# Nanobody variants against a helix-turn-helix DNA binding domain protein

The target was a helix-turn-helix DNA binding domain protein.

Target sequence: MATTDDKTATLKPEDCELGSTVWDTRRDVPGVVMGHVGGRVQLRAVAGGKEWDASSLRRLTGREELSLHLAARNDASRSGL

Starting nanobody (numbered sequentially along the chain): QVQLVESGGGLVQPGGSLRLSCAASGFTVSDAYMTWVRQAPGKGPEWIADITRKEAWNRDDSTKGRFTISRDNAKNTLYLQMTSLKPEDTALYYCTALDFGASGEEPFAVYRGPGTQVTVSS

In silico complex, binder last:
């Protein structure tokens, strides 16, 4: 029997809160919710840059959230900013 | 030990073409989220294009149709093919990587290369 211990749920675009981090499942990348346009969510990479449109979304797992938080802190530390 | 090393920059005339390379070691480019970014003196960073495990796309309107991101998994190398170059494309170009790890159990890691200079001038 396959395990289902990950409680990440498919997210509807309207349920994506501004400023939260979600996973774009089509492009397979995390992004920060910057806005909503129609049935699509504007995401920005954790490191920054221009937004892209996403409509196939899921929540991050707790492990993914921690990993991204730690990666962002470590990158900022290395760049001296 | 992770390394990203960009190459292929240089001086080129307007209308010219260049292909930039970003050679990676210590992680697998086909398993990572990678980008090309440029930065000109006195300006903030501009994200040009992205590639993930599943697809590639351009983020910057001023370069769309002229710049193409791709990769060669056998060489573990990321590319930016640049055509129809303009003076405003003059910048330091560098690659970034967000490595998700092999099993999904490993912490994510962010890497950034030192960059390669592209100068577009007569």
């Amino acid at each position: 029997m396959a395990t289902t211990d990950d409680k990440t749920a498919t997210l509807k675009p309207e349920d994506c809160e501004l400023g939260s981090t979600v996973w774009d499942t089509r492009r397979d990348v995390p992004g920060v919710v910057m806005g909503h346009v129609g049935g699509r969510v504007q995401l920005r990479a954790v490191a920054g840059g221009k937004e892209w449109d996403a409509s196939s979304l899921r929540r991050l797992t707790g492990r993914e959230e921690l990993s991204l938080h730690l990666a962002a802190r470590n990158d900022a530390s290395r760049s001296g900013l | 030990q992770v390394q990203l090393v960009e190459s292929g920059g240089g001086l080129v005339q307007p209308g010219g073409s260049l292909r930039l390379s970003c050679a990676a070691s210590g992680f697998t480019v086909s398993d990572a989220y990678m980008t090309w970014v440029r930065q000109a003196p006195g300006k903030g960073p501009e994200w040009i294009a992205d590639i993930t495990r599943k697809e590639a796309w351009n983020r910057d309107d001023s370069t769309k149709g002229r710049f193409t991101i791709s990769r060669d998994n056998a060489k573990n190398t990321l590319y930016l093919q640049m055509t129809s170059l303009k003076p405003e494309d003059t910048a330091l170009y560098y690659c970034t990587a967000l490595d998700f790890g092999a099993s999904g159990e490993e912490p994510f890691a962010v890497y950034r290369g030192p960059g390669t200079q592209v100068t577009v001038s007569s």

None of these binders was made or assayed, and all structures and binding effects are computed predictions.

## L to H at position 98

The starting nanobody served as the initial template. Its CDR3 residue L98, which only grazed target P30 and L68, was mutated to histidine. The variant ranked worse and could not be placed reliably on the target. A polar ring may have been a poor match for these nonpolar neighbours.

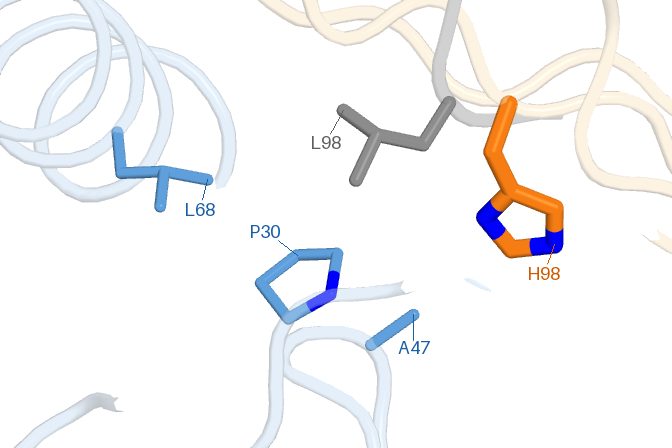
L (gray) to H (orange) at binder position 98, with target P30, A47 and L68 in blue. Here and below, any dashes link polar atoms that lie close in one sampled model; the description keeps to bonds found in a majority of the models.

## E to W at position 105

Tryptophan replaced E105 of CDR3, which formed a salt bridge with target R63. This variant was expected to be a weaker binder than the template. Its binding mode was uncertain, but loss of the charge pair was a plausible cause.

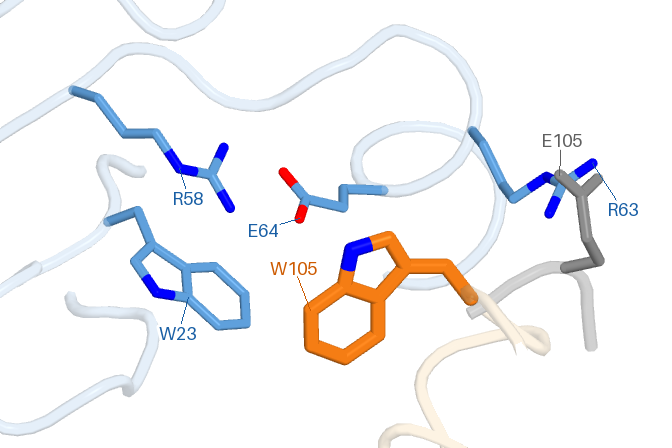
E to W at binder position 105, with target W23, R58, R63 and E64.

## L to Q at position 98

Binder L98, in marginal contact with target P30 and L68, was changed to glutamine. The mutation ranked worse and gave no dependable model of the complex. Like histidine, the amide would have brought polar atoms to a hydrophobic patch.

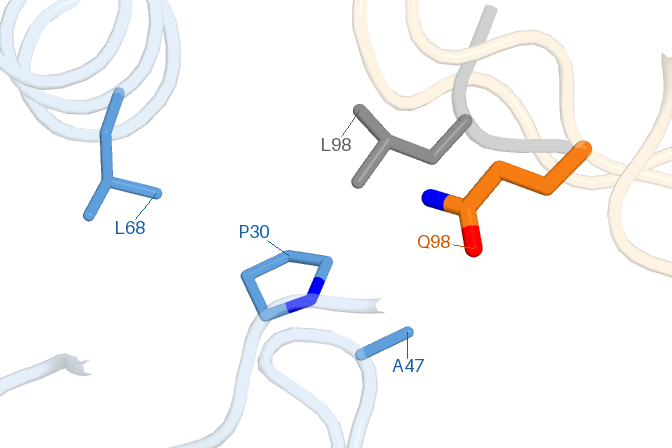
L to Q at binder position 98, with target P30, A47 and L68.

## L to M at position 98

The same leucine beside target P30 and L68 was exchanged for methionine. A weaker binder was expected, and its placement was unresolved. Because methionine is also hydrophobic, polarity alone could not explain the results here. The branched shape of leucine, which all three replacements lacked, may have fitted the site or supported the loop.

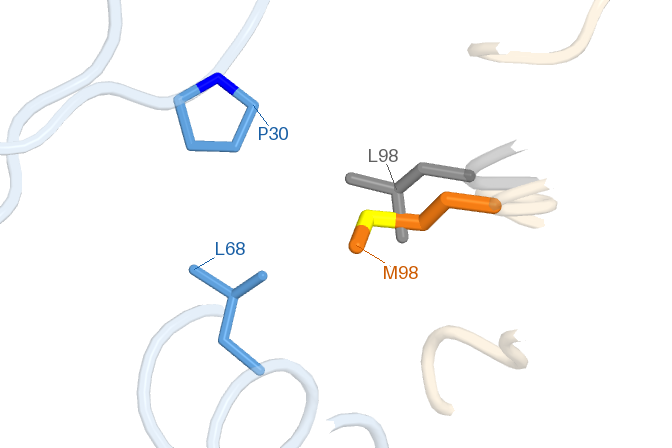
L to M at binder position 98, with target P30 and L68.

## E to R at position 105

Binder E105, the salt-bridge partner of target R63, was mutated to arginine. The variant ranked worse than the template, with no trustworthy geometry. Like tryptophan, arginine removed a negative charge that probably suited R63, and it may also have added repulsion.

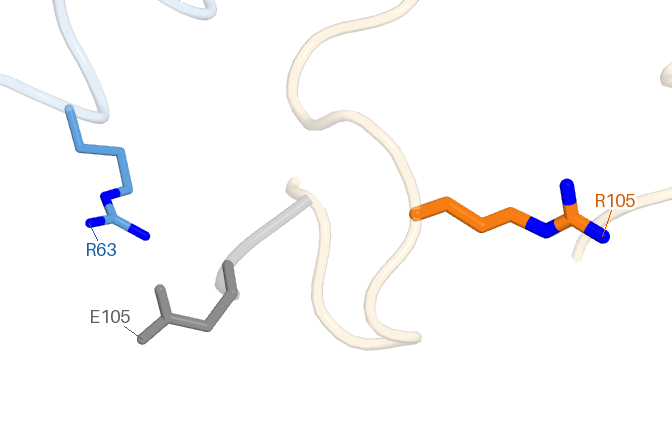
E to R at binder position 105, overlaid on the template's pose, with target R63.

## T to Q at position 52

In CDR2, T52 hydrogen-bonded to the backbone of target R27 and lay against R27 and V29. With glutamine in its place, the nanobody was expected to be a weaker binder. The new contacts could not be assigned, although a longer side chain might have overshot a backbone that threonine reached at close range.

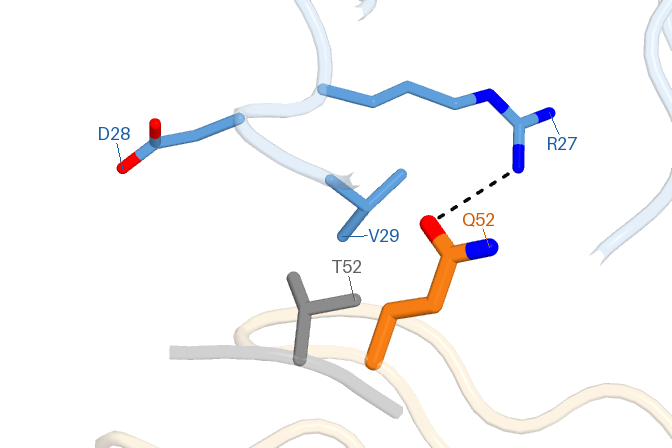
T to Q at binder position 52, with target R27, D28 and V29.

## V to F at position 110

Phenylalanine was substituted for V110 of CDR3, which rested on the helical target residues A71 and D75. The variant ranked far better and became the template. F110 kept those contacts and also reached target V46, L68 and A72, while binder T52 lost its contact with target V29. The ring probably filled hydrophobic space between the helix and the V46 loop that valine was too small to occupy.

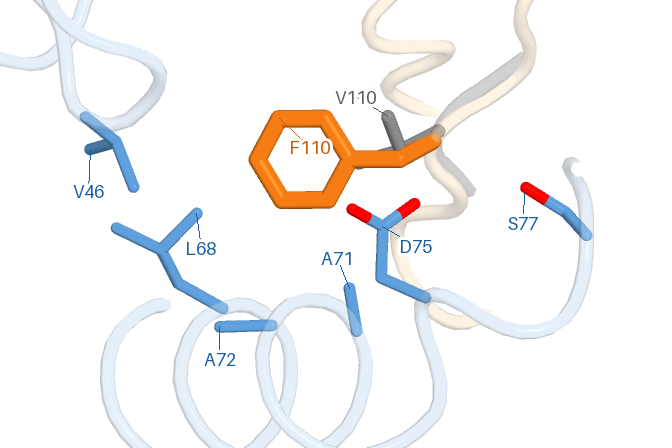
V to F at binder position 110, with target V46, L68, A71, A72, D75 and S77.

## E to D at position 105

In the new template, binder E105 hydrogen-bonded to target R63 through its own backbone. Shortening it to aspartate left the ranking essentially unchanged, and the mutation was not kept. D105 made the same bond and retained the negative charge, which suggested that side-chain length mattered little between the two acids.

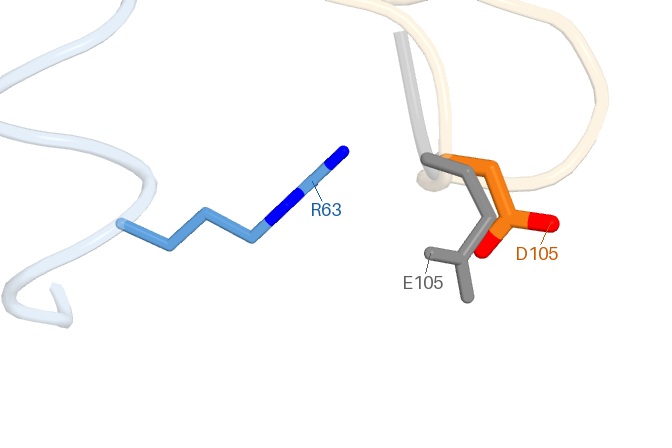
E to D at binder position 105, with target R63.

## F to S at position 108

Serine replaced F108 of CDR3, which sat against target W23, E64, S67 and L68 and used its backbone to hydrogen-bond to S67. The result was expected to be a much weaker binder. No reliable arrangement of the complex emerged, but a small polar side chain was unlikely to cover the surface that the ring had buried.

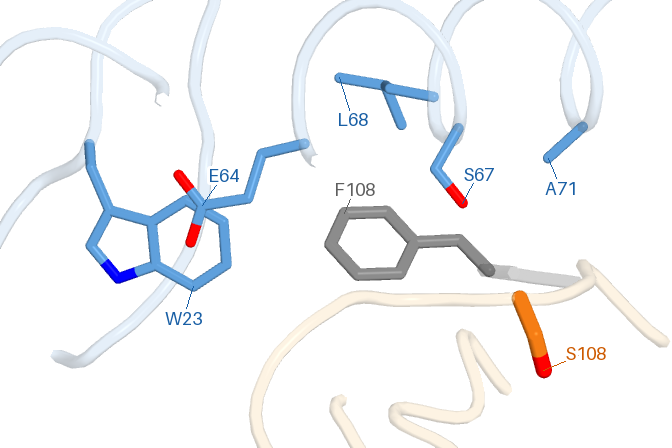
F to S at binder position 108, overlaid on the template's pose, with target W23, E64, S67, L68 and A71.

## F to G at position 108

Binder F108, which bridged target W23 and the helix bearing E64, S67 and L68, was mutated to glycine. This variant ranked far worse, and its position on the target was uncertain. Glycine may have loosened the loop, but the similar result with serine pointed to the missing ring as the shared cause.

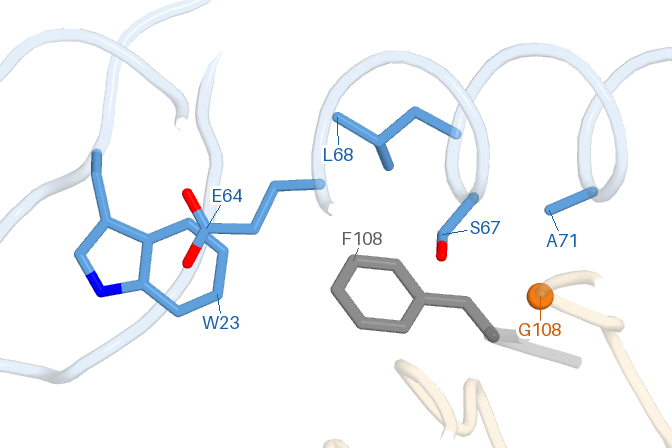
F to G at binder position 108, with target W23, E64, S67, L68 and A71.

## R to Y at position 53

R53 of CDR2 lay against target D28 and formed a salt bridge with it. Mutation to tyrosine was expected to give a far weaker binder. The complex could not be modelled with confidence. A neutral, rigid ring presumably could not stand in for a flexible cation beside the aspartate.

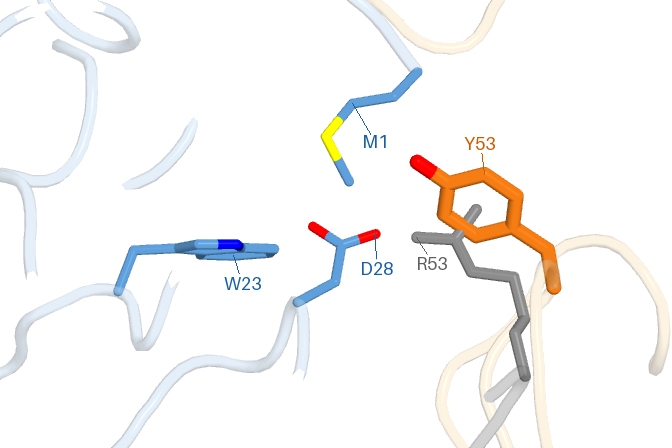
R to Y at binder position 53, with target M1, W23 and D28.

## Y to P at position 33

Proline was introduced in place of Y33 of CDR1, which contacted target V29 and A45. The variant ranked far worse than the template and had no well-defined binding mode. Either the loss of aromatic packing or distortion of the backbone by proline could have been responsible.

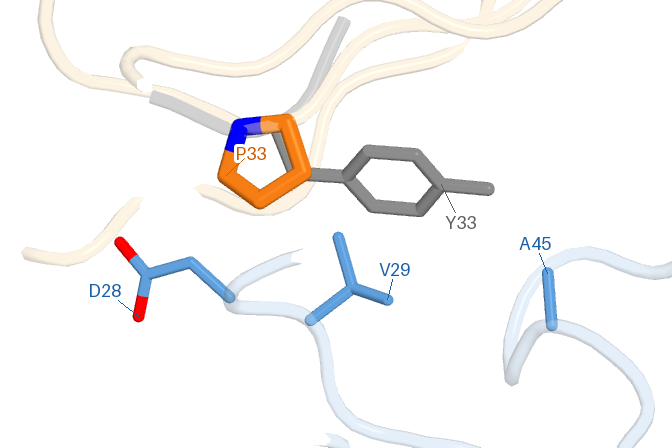
Y to P at binder position 33, with target D28, V29 and A45.

## F to Y at position 100

F100 of CDR3, whose ring met target W23 and P30, was changed to tyrosine. The two designs ranked about equally, so the template retained phenylalanine. Y100 preserved the packing and added a hydrogen bond to the backbone of target D28. Elsewhere, binder T52 gained contact with D28, and binder Y33 lost contact with target A45. These shifts may have cancelled out, or the new bond may only have repaid the cost of removing water from the hydroxyl.

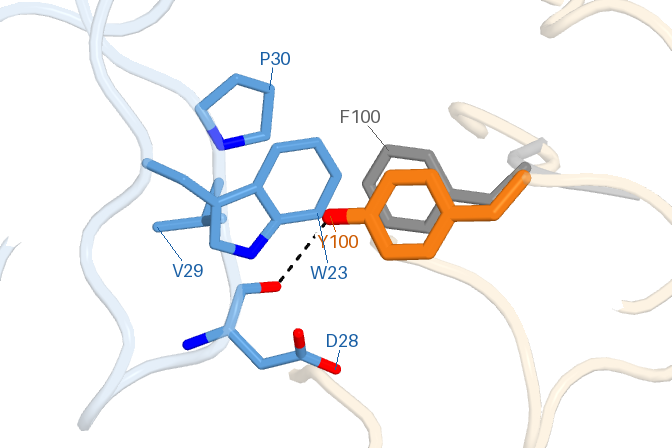
F to Y at binder position 100, with target W23, D28, V29 and P30.

## R to Q at position 59

Glutamine replaced R59 of CDR2, which hydrogen-bonded to the backbone of target G48 and K50. This variant was expected to be a stronger binder and was adopted as the template. Q59 kept the bond to K50 but not that to G48, so the contacts alone did not explain the gain. A neutral amide may have been easier to accommodate than a positive charge near the lysine.

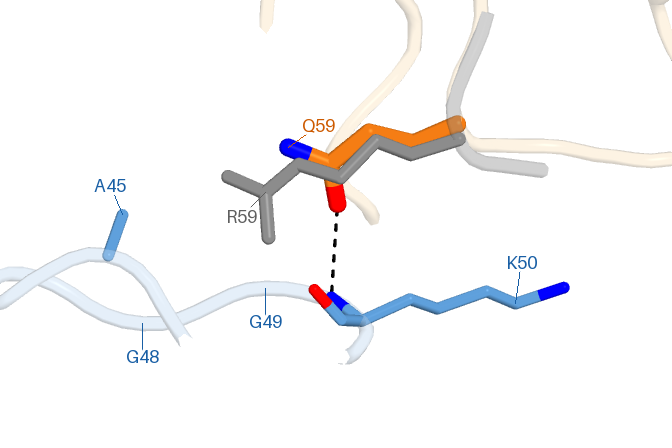
R to Q at binder position 59, with target A45, G48, G49 and K50.

## E to M at position 55

E55 of CDR2 formed salt bridges with target R26 and R27 and also leaned on R27. The variant with methionine at this position ranked better, and the mutation was carried forward. M55 lay against both arginines without any charge pairing. Exposed salt bridges often contribute little net stability, and covering the aliphatic stems of the arginines may have been worth more.

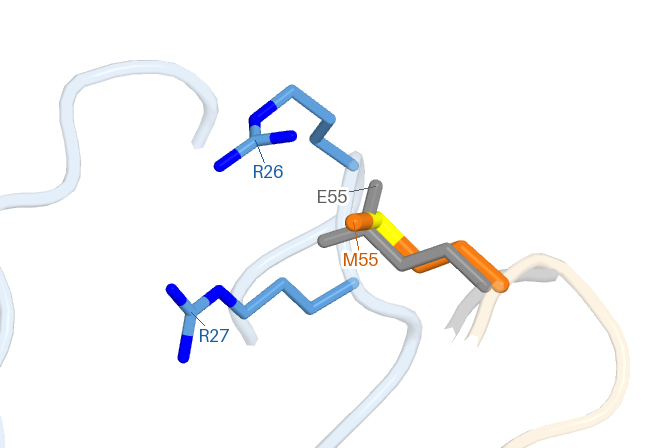
E to M at binder position 55, with target R26 and R27.

## E to W at position 106

E106 of CDR3, which only brushed target R63 and S67, was mutated to tryptophan. The variant was expected to be a weaker binder, and the template was retained. W106 found no persistent partner on the target. Binder P107 gained contact with target S67, while binder F110 lost contact with target L68, suggesting that the bulky residue shifted the loop at the expense of useful packing.

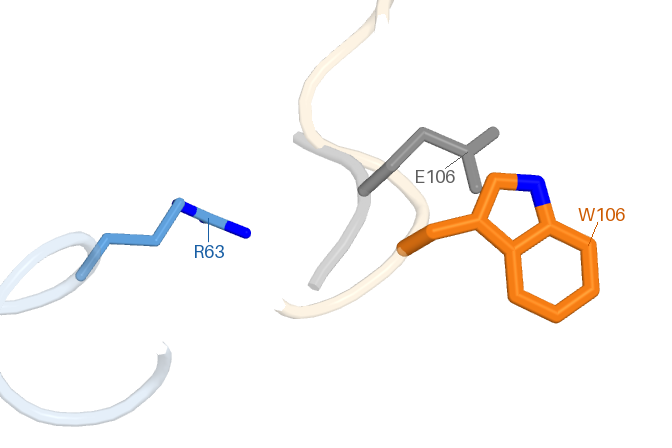
E to W at binder position 106, with target R63.

## V to F at position 110, R to Q at position 59 and E to M at position 55 combined

The best design overall carried these three mutations. It ranked far better than the starting nanobody, and its interface was predicted with confidence.

Final sequence: QVQLVESGGGLVQPGGSLRLSCAASGFTVSDAYMTWVRQAPGKGPEWIADITRKMAWNQDDSTKGRFTISRDNAKNTLYLQMTSLKPEDTALYYCTALDFGASGEEPFAFYRGPGTQVTVSS

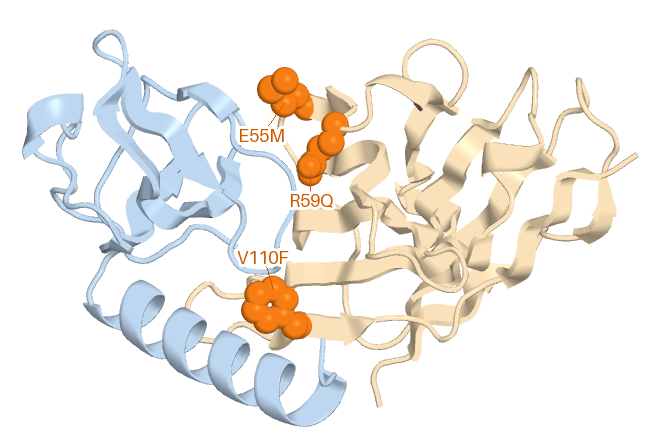
The final complex, with the target in pale blue, the binder in pale orange and the mutated side chains M55, Q59 and F110 as orange spheres.

The predictions favored a hydrophobic CDR3 face against the target's helix and adjacent strands. Binder F108 covered target W23, E64, S67 and L68, and binder F110 extended this patch to target V46, A71, A72 and D75. Both positions preferred phenylalanine to the smaller residues compared with it. Leucine was preferred at binder position 98, against target P30 and L68, whereas position 100 accepted either phenylalanine or tyrosine against W23 and P30.

Around this core, the favored design placed binder Y33 on target V29 and A45, binder W47 on the target loop from A47 to G49, and binder W57 on target R27. Binder T52, K54 and Q59 hydrogen-bonded to the target backbone, with a short polar side chain preferred at 52 and a neutral amide at 59. Binder D61 paired with target K50, but opposite charges were not always best, since methionine outranked glutamate at binder position 55 beside target R26 and R27.

The predictions argued against shrinking binder F108 and against proline at 33, glutamine at 52, tyrosine at 53 and tryptophan at 106. They favored keeping R53 and an acidic residue at 105, although neither was among the contacts of the final model.